# Antibody contacts with an ABM domain-containing protein from Shewanella

Target sequence: MGQLWINAGLVTEAGLDTDEVRLALHTLAASTVKEAGCIKFEVLQHQDNPSRFTLWEHWVSSDALSAHFEAEHTLAYLARNLTKVTYIENLTMVTNEEK

Starting antibody Fv, numbered sequentially along each chain (H: heavy, L: light; target residues carry no prefix): VH: QVQLQQSGAEVKKPGESLKISCKGSGYNFTWYSIGWVRQMPGKGLEWMGIINTLDSKTRYSPSFQGQVTISADKSISTAYMQWSSLKASDTAMYYCARGLPAYGSDDDPFFSTRHDIWGQGTMVTVSS VL: DIQMTQSPSTLSASVGDRVTITCRASQSISNKLAWYQQKPGKAPKLLIYQASKLQSGVPSRFSGSESGTEFTLTISSLQPDDFATYYCQQGYSSNLTFGQGTKLEIK

Backbone model:
């Protein structure tokens, strides 16, 4: 029942204003960081392609991430159809290994 | 506007193969999972399995593991269910249904708690 | 597997009645319980999620509650459109399971 580290890639939907998407993602992050199980939720915009965004996330547990996808602010964001998710990667912190 | 459109009814003989489809529209397909539910004539709902539409990872109900194959083609927003050799007992209505994002750790990759949008169903009849 | 046991299997009621349908989980499932309505020849429709939250577009006469491993769907004043089969479904485990269904019939 370990913590989750997540890297997600998003792309602005065709024909949408990237500035609108940036504002929506900023609002999503502001709400998400208030969730009890959220350690980190950061939105980064790609310099080489401003229509692309990366989410950098850290959650206390898989239950916390599940609660995030049930949250009103998350459901409201998804319903706006602003971005397409292109990848989600589950990551492990690199530490001194204890075998 | 948000909808799942399933392929048409099928009449098949035992031993034949079949692939049915479920096309999502009006929403971002890769954000959501697609589950499959069987309903035998006059019977209740049976959850069969689910697919992560982004990476095509699947989870099957133990009752259906090895019985069917669930797949997706995200480039056309479509999920599939496939039988390699149909049996008369496969006669049923098959629904696809949208679930919440199914992401998590590799050990527990599934978080969907409900199905909010359902396809119209595909009737599959298998008889000699 | 988490078993979901619905009761009653069939319920007869009249328009205007208050009806309750119960679903019991074989273990704790937190609030990860959904209720669906299905009419003959139609796909199921989500009514309630997280045990008590009303899905968008569902009339307010529908409500859900939980106590331990027991979950209840209530229709406060039955309408003609409510005669259908109702299913509960747990979303706690990776193997989602439905109750066997409750058929609500006109008396």
């Amino acid at each position: 029942m370990g913590q989750l580290w997540i890297n997600a890639g998003l792309v602005t939907e065709a024909g949408l204003d990237t500035d609108e998407v940036r504002l929506a993602l900023h609002t999503l992050a502001a709400s998400t960081v208030k969730e009890a199980g959220c350690i980190k939720f950061e939105v980064l915009q790609h310099q080489d392609n401003p229509s692309r965004f990366t989410l950098w996330e850290h959650w206390v547990s898989s239950d916390a991430l599940s609660a995030h996808f049930e949250a009103e602010h998350t459901l409201a964001y998804l319903a706006r159809n602003l971005t397409k998710v292109t990848y989600i990667e589950n990551l492990t912190m690199v530490t001194n290994e204890e075998k | 506007q948000v909808q799942l459109q399933q392929s048409g009814a099928e009449v098949k003989k035992p031993g034949e193969s079949l692939k049915i489809s479920c096309k999502g529209s009006g929403y971002n397909f890769t954000w959501y999972s697609i589950g499959w539910v069987r309903q035998m004539p006059g019977k209740g709902l049976e959850w069969m399995g689910i697919i992560n539409t982004l990476d095509s990872k699947t989870r099957y109900s133990p009752s259906f593991q090895g019985q069917v194959t669930i797949s997706a083609d995200k480039s056309i927003s479509t999920a599939y269910m496939q039988w390699s050799s149909l049996k008369a007992s496969d006669t049923a209505m098959y629904y696809c249904a949208r679930g919440l994002p199914a992401y998590g750790s590799d050990d527990d990759p599934f978080f969907s708690t409900r199905h909010d949008i359902w396809g119209q169903g595909t009737m599959v009849t298998v008889s000699s | 597997d988490i078993q979901m046991t619905q009761s009653p299997s069939t319920l007869s009621a009249s328009v205007g009645d208050r009806v309750t349908i119960t679903c019991r989980a074989s273990q704790s499932i937190s609030n990860k319980l959904a209720w669906y309505q299905q009419k003959p020849g139609k796909a199921p429709k989500l009514l309630i999620y997280q045990a008590s939250k009303l899905q968008s577009g569902v009339p307010s006469r529908f409500s859900g509650s939980e106590s331990g491993t027991e979950f209840t769907l209530t229709i406060s004043s039955l309408q003609p459109d409510d005669f259908a089969t109702y299913y509960c479904q747990q979303g706690y485990s990776s193997n989602l399971t439905f109750g066997q269904g409750t058929k609500l019939e006109i008396k």

All structures and outcomes here come from computational prediction of the interface, not from measurement.

## CDR-H1 and the Glu70 helix

In step 1, H:N28S + H:T30P + H:P101L + H:F111G is predicted to leave the antibody a weaker binder. Shortening H:Asn28 to serine removes its contact with Glu13, while proline at H:30 rests on Lys84 but lacks the hydroxyl that bonded to the Val85 backbone. H:Leu101 only grazes Phe69, against which the proline sat, and H:Gly111 adds little. The lost polar contacts may be the main cost.

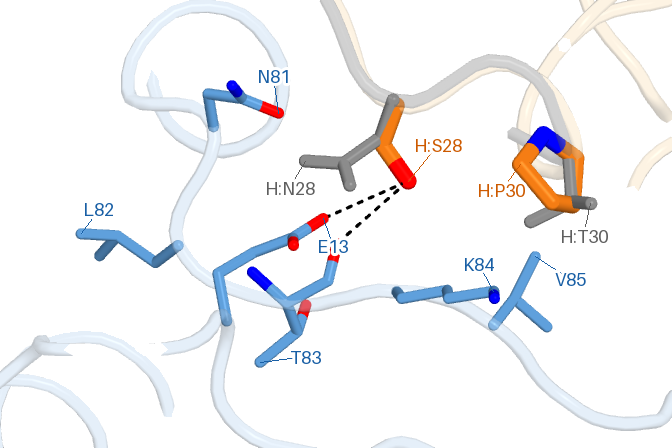
H:N28S + H:T30P near Glu13, Lys84 and Val85, with old side chains gray, new ones orange and target residues blue. Throughout, dashed lines are the polar contacts of just the one model drawn; the description keeps to bonds found in a majority of the models.

In step 2, H:T113H + H:R114H appears detrimental to predicted binding. In CDR-H3, H:Thr113 hydrogen-bonds to Glu70 and H:Arg114 forms a salt bridge with it. The histidines keep neither interaction. Being mostly neutral, they probably complement this carboxylate poorly.

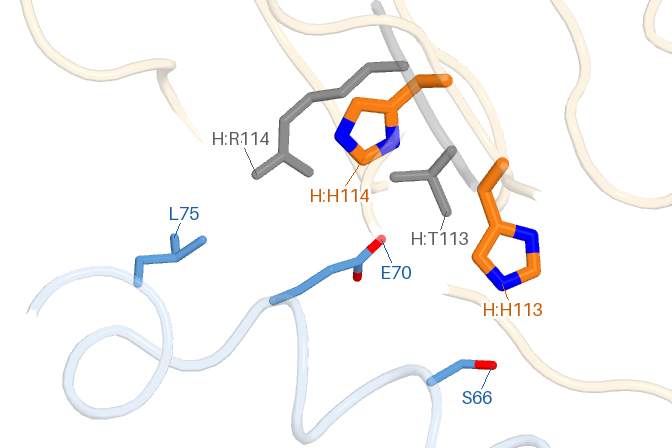
H:T113H + H:R114H beside Ser66, Glu70 and Leu75.

Step 3 makes H:W31Y + H:L54R + H:L100Q + L:Q50Y, and modelled binding goes down. The antibody docks differently. H:Trp31 lay against Leu10, Leu78 and Val85, whereas the tyrosine meets Glu72 and Leu75. H:Leu54 of CDR-H2 covered the strand from Val85 to Ile88, but the arginine reaches Ala79 and Asn81. H:100 and L:50 both leave Glu70, for the Phe69 backbone and Ser66 respectively. The new contacts apparently do not repay the lost hydrophobic packing.

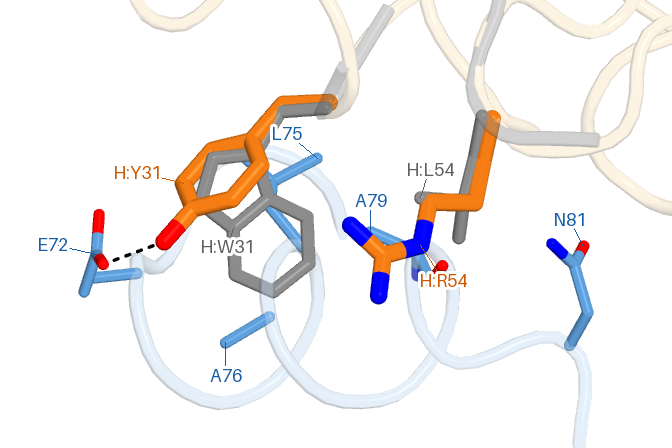
H:W31Y + H:L54R near Glu72, Leu75, Ala79 and Asn81, with the old binder laid onto the new pose.

Step 4, H:W31F + H:F111K, likely binds far worse than the current lead, still the starting design, and yields no reliable pose. Phenylalanine is smaller than tryptophan and lacks the ring NH that can bond to the Thr83 backbone. This may explain the loss, although the lysine, replacing a residue without stable target contact, could also disturb CDR-H3.

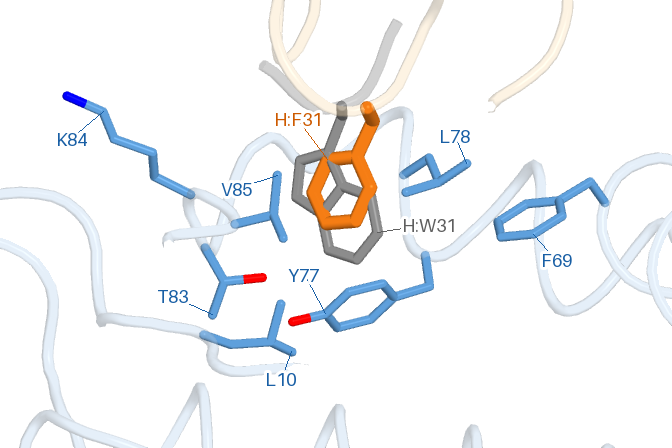
H:W31F beside Leu10, Leu78, Thr83 and Val85.

In step 5, H:N28K + H:G104T is expected to make a much weaker binder, again without a dependable pose. Lysine could in principle pair with Glu13, but may be too long to reproduce the asparagine's hydrogen bonds there and at Asn81 and Thr83. Threonine may also restrict the loop at H:Gly104, which skims Asn90.

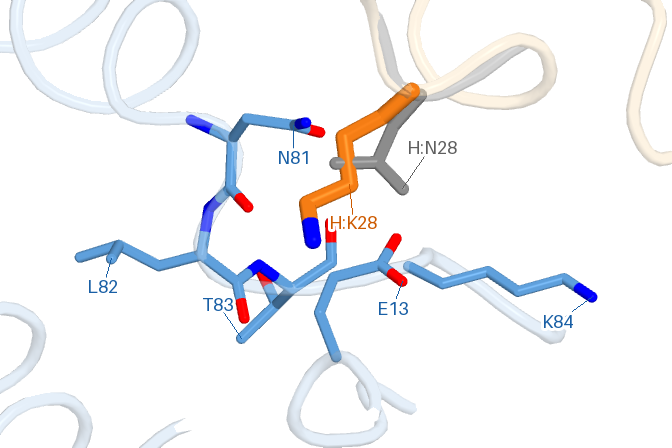
H:N28K near Glu13, Asn81 and Thr83, with the variant laid onto the earlier design's pose.

In step 6, H:Y32D + H:F111P appears highly detrimental, and the prediction settles on no pose. Aspartate puts a charge where H:Tyr32 lay against the nonpolar Leu78, and proline constrains the CDR-H3 backbone. Either could be responsible.

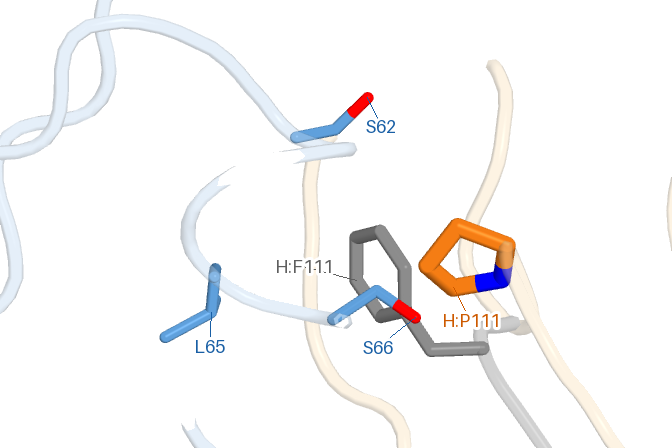
H:F111P near Ser62, Leu65 and Ser66.

## The light chain and the neighbouring heavy-chain loops

With H:F110N + L:G91Y in step 7, predicted binding goes up, and this variant becomes the current lead. Neither residue at H:110 contacts the target steadily, but the tyrosine in CDR-L3 spans a gap that glycine could not, packing and hydrogen-bonding against Glu70. H:Thr113 gives up its own bond to Glu70, and H:Tyr103 moves from Ile88 toward Ser62 and Ser66. The added tyrosine is the likelier cause, though it is not tested alone.

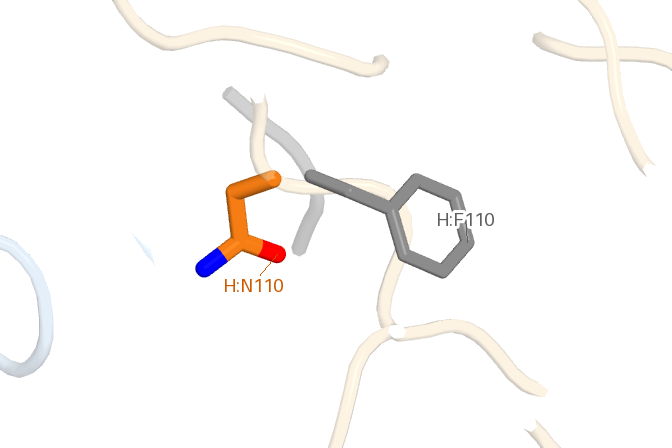
H:F110N, with no target residue close enough to be drawn.

Step 8, H:Y27G + H:Y32G + H:G104D + L:Y49R, is computed to bind far worse than the new lead. The framework arginine gains salt bridges to Glu70 and Glu72, but the pose shifts. H:Asp104 loses the glycine's backbone bond to Asn90, and H:Asn28 lets go of Glu13 and Thr83, although H:Gly27 bonds to Glu13. The two tyrosines touched the target only lightly, so their role may be to support CDR-H1.

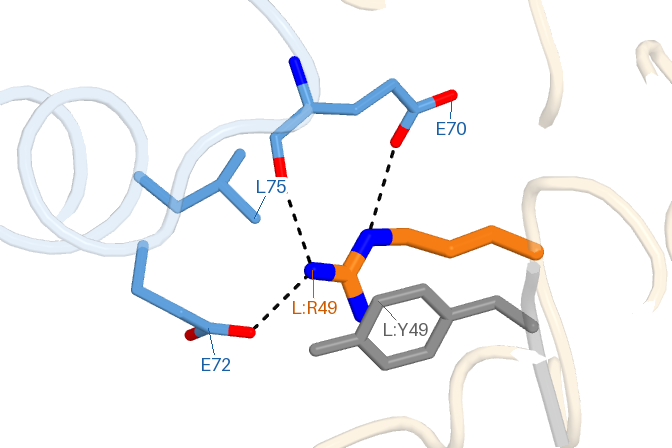
L:Y49R beside Glu70, Glu72 and Leu75.

In step 9, H:Y32R + L:K32V is predicted to give a much weaker binder, with no trustworthy pose. Valine cannot keep the salt bridge from L:Lys32 in CDR-L1 to Glu70, and arginine brings a charge near the nonpolar Leu78 and Ala79. Both changes plausibly contribute.

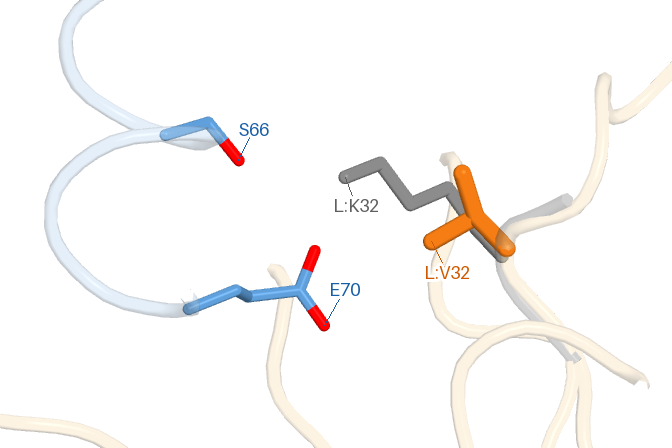
L:K32V near Ser66 and Glu70, with the variant laid onto the earlier design's pose.

In step 10, H:N28T + H:Y103F appears beneficial to modelled binding and is carried forward. Threonine retains the hydrogen bond to Glu13 and trades the one to Thr83 for a backbone bond to Asn81 and packing against Lys84. Without its hydroxyl, the ring at H:103 loses its bonds to the Ser62 and Ser66 backbone and lies against Phe69 and Ile88. That nonpolar surface seems a good match for phenylalanine.

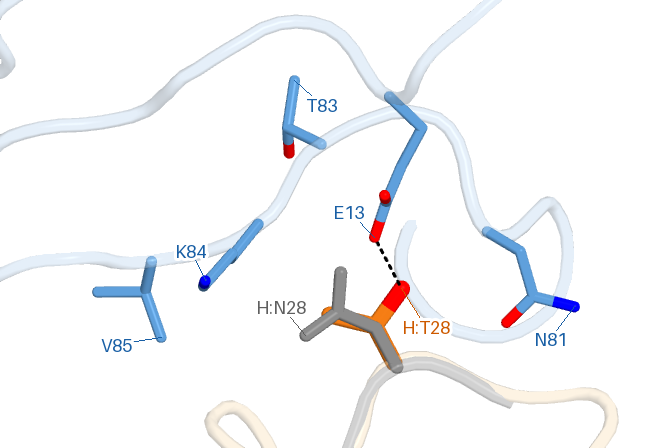
H:N28T among Glu13, Asn81, Thr83 and Lys84.

Step 11 introduces H:Y32W + H:D106E + H:R114N + L:Y91E, and predicted binding falls sharply, leaving the pose uncertain. Asparagine removes the charge with which H:Arg114 pairs with Glu70, while L:Glu91 may repel that same residue. The other mutations enlarge H:32 beside Leu78 and lengthen the side chain that bonds to Asn90. Their separate costs cannot be resolved.

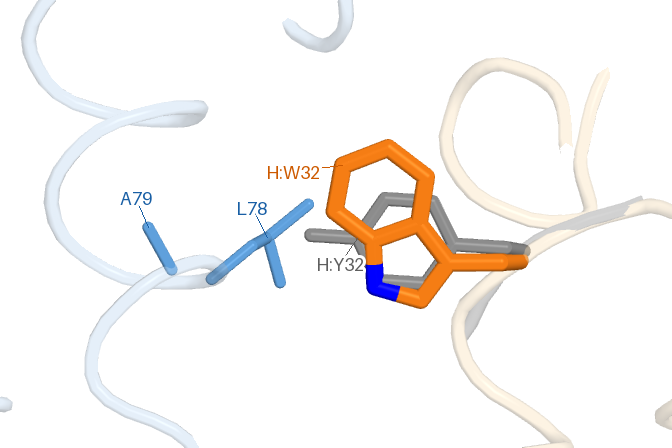
H:Y32W near Leu78 and Ala79, with the variant laid onto the earlier design's pose.

## The target's strands and the Asn81 loop

Step 12, H:G26N + H:W31Y + H:L54N + H:D106N, likely binds far worse than the current lead and cannot be placed with confidence. It alters H:Gly26, whose backbone bonds to Asn81, and neutralises the partner of Asn90. It also replaces both H:Trp31 and H:Leu54, as step 3 did. A smaller ring and a polar amide probably cover the hydrophobic surface around Val85 less well.

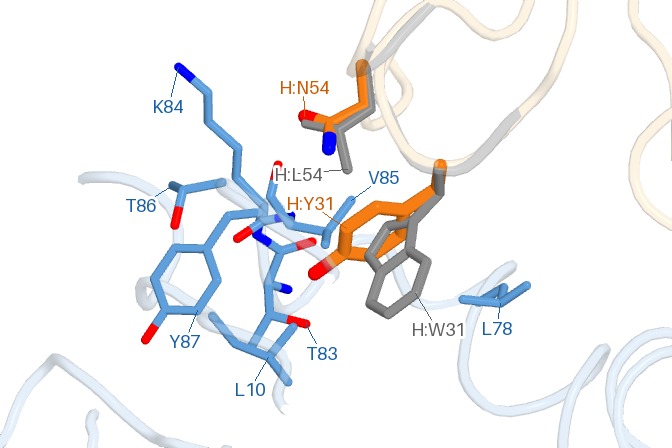
H:W31Y + H:L54N near Leu10, Leu78, Val85 and Tyr87, with the variant laid onto the earlier design's pose.

In step 13, H:Y27Q + H:L100R is expected to leave a much weaker binder. H:Gln27 gains a backbone bond to Asn81, but H:Arg100 makes no lasting contact where leucine packed against Glu70. The links from H:Thr28 to Glu13 and from L:Lys32 to Glu70 also disappear. An extra positive charge near Glu70 thus seems no guarantee of a salt bridge.

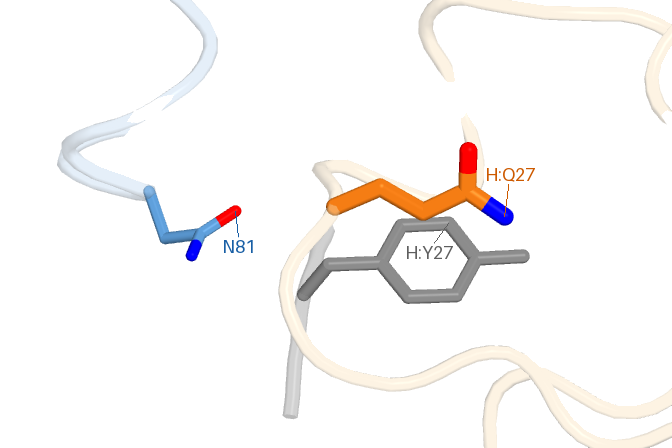
H:Y27Q beside Asn81.

In step 14, H:Y27W + L:Y91I appears detrimental to predicted binding. Tryptophan brushes Asn81 much as tyrosine did. Isoleucine loses the contact of L:Tyr91 with Glu70, which is only faint in the current lead. These small differences do not clearly explain the result.

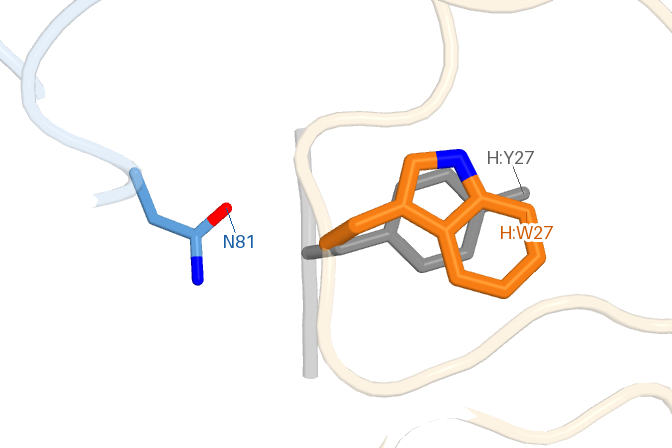
H:Y27W beside Asn81.

With H:F103W + H:F111W + H:S112G + L:Q55A in step 15, computed binding goes up, and the variant takes over as the current lead. H:Trp103 keeps Phe69 and Ile88 and extends to Ile6, Ala8 and Val85, suggesting that the larger ring fills this hydrophobic site better. The other mutated positions have no stable target contact before or after, but may reshape the loops. H:Asn110 now hydrogen-bonds to Ser62, and H:Trp31 gains a bond to the Thr83 side chain.

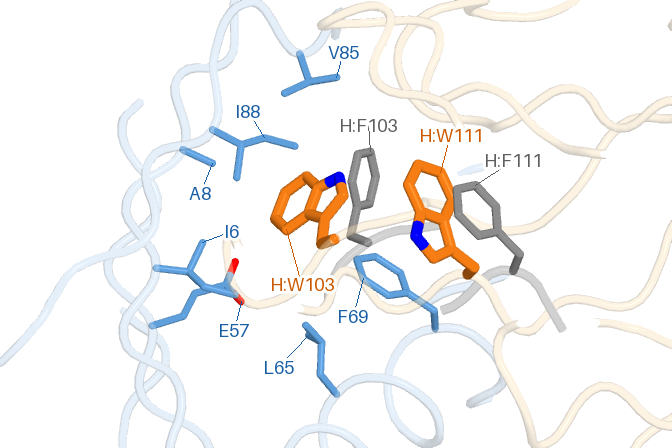
H:F103W + H:F111W, with Ile6, Ala8, Phe69, Val85 and Ile88 drawn.

Step 16, H:S105N + H:D106E, is predicted to bind worse than the current lead. H:105 stays at the fringe of Asn90, but glutamate loses the hydrogen bond and packing that H:Asp106 made there. H:Trp103 also loses Ala8, and H:Asn110 its bond to the Ser62 backbone. The extra methylene may misplace the carboxylate and unsettle the loop.

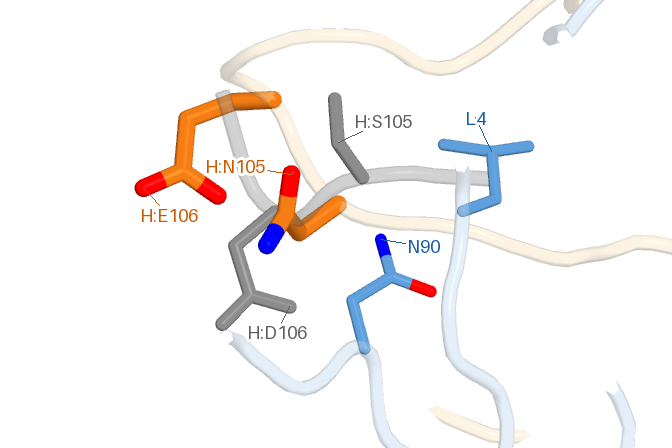
H:S105N + H:D106E near Leu4 and Asn90.

## The interface as a whole

The best design is that of step 15, which has a confidently modelled interface and is predicted to bind far better than the start. It carries H:N28T + H:Y103W + H:F110N + H:F111W + H:S112G + L:Q55A + L:G91Y.

Final sequence: VH: QVQLQQSGAEVKKPGESLKISCKGSGYTFTWYSIGWVRQMPGKGLEWMGIINTLDSKTRYSPSFQGQVTISADKSISTAYMQWSSLKASDTAMYYCARGLPAWGSDDDPNWGTRHDIWGQGTMVTVSS VL: DIQMTQSPSTLSASVGDRVTITCRASQSISNKLAWYQQKPGKAPKLLIYQASKLASGVPSRFSGSESGTEFTLTISSLQPDDFATYYCQQYYSSNLTFGQGTKLEIK

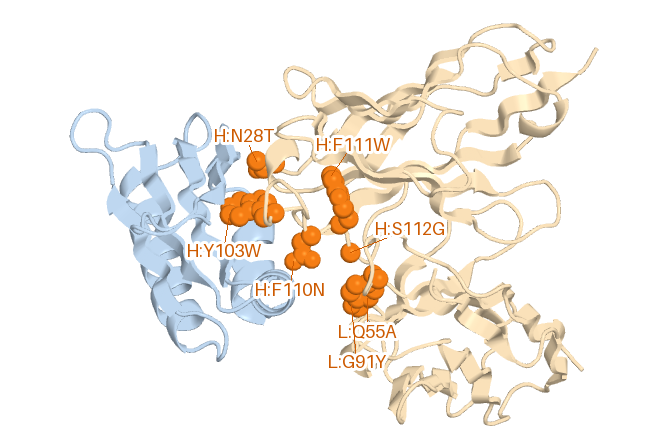
The final complex, with the target pale blue, the binder pale orange and side chains that differ from the start as orange spheres.

Because every step combines mutations, preferences at single positions remain inferences. The predictions favor a hydrophobic centre, with H:Trp31 against Leu10, Leu78 and Val85, H:Trp103 among Ile6, Ala8, Phe69, Val85 and Ile88, and H:Leu54 along the strand from Val85 to Ile88. Around Glu70 they favor the positive charges of H:Arg114 and L:Lys32, a hydrogen bond from L:Tyr91, and packing from H:Leu100 and L:Gln50. At the edges they favor short polar side chains: H:Thr28 for Glu13, H:Thr30 for the Val85 backbone, H:Asp106 for Asn90 and H:Asn110 for Ser62. Glycines at H:26 and H:104 supply backbone bonds to Asn81 and Asn90.

The predictions argue against a smaller ring at H:31, a polar residue at H:54, a longer side chain at H:28 or H:106, and removing the charges that pair with Glu70. They also favor keeping H:Tyr27 and H:Tyr32, since every variant that replaces either is predicted to bind worse despite their light contact with the target.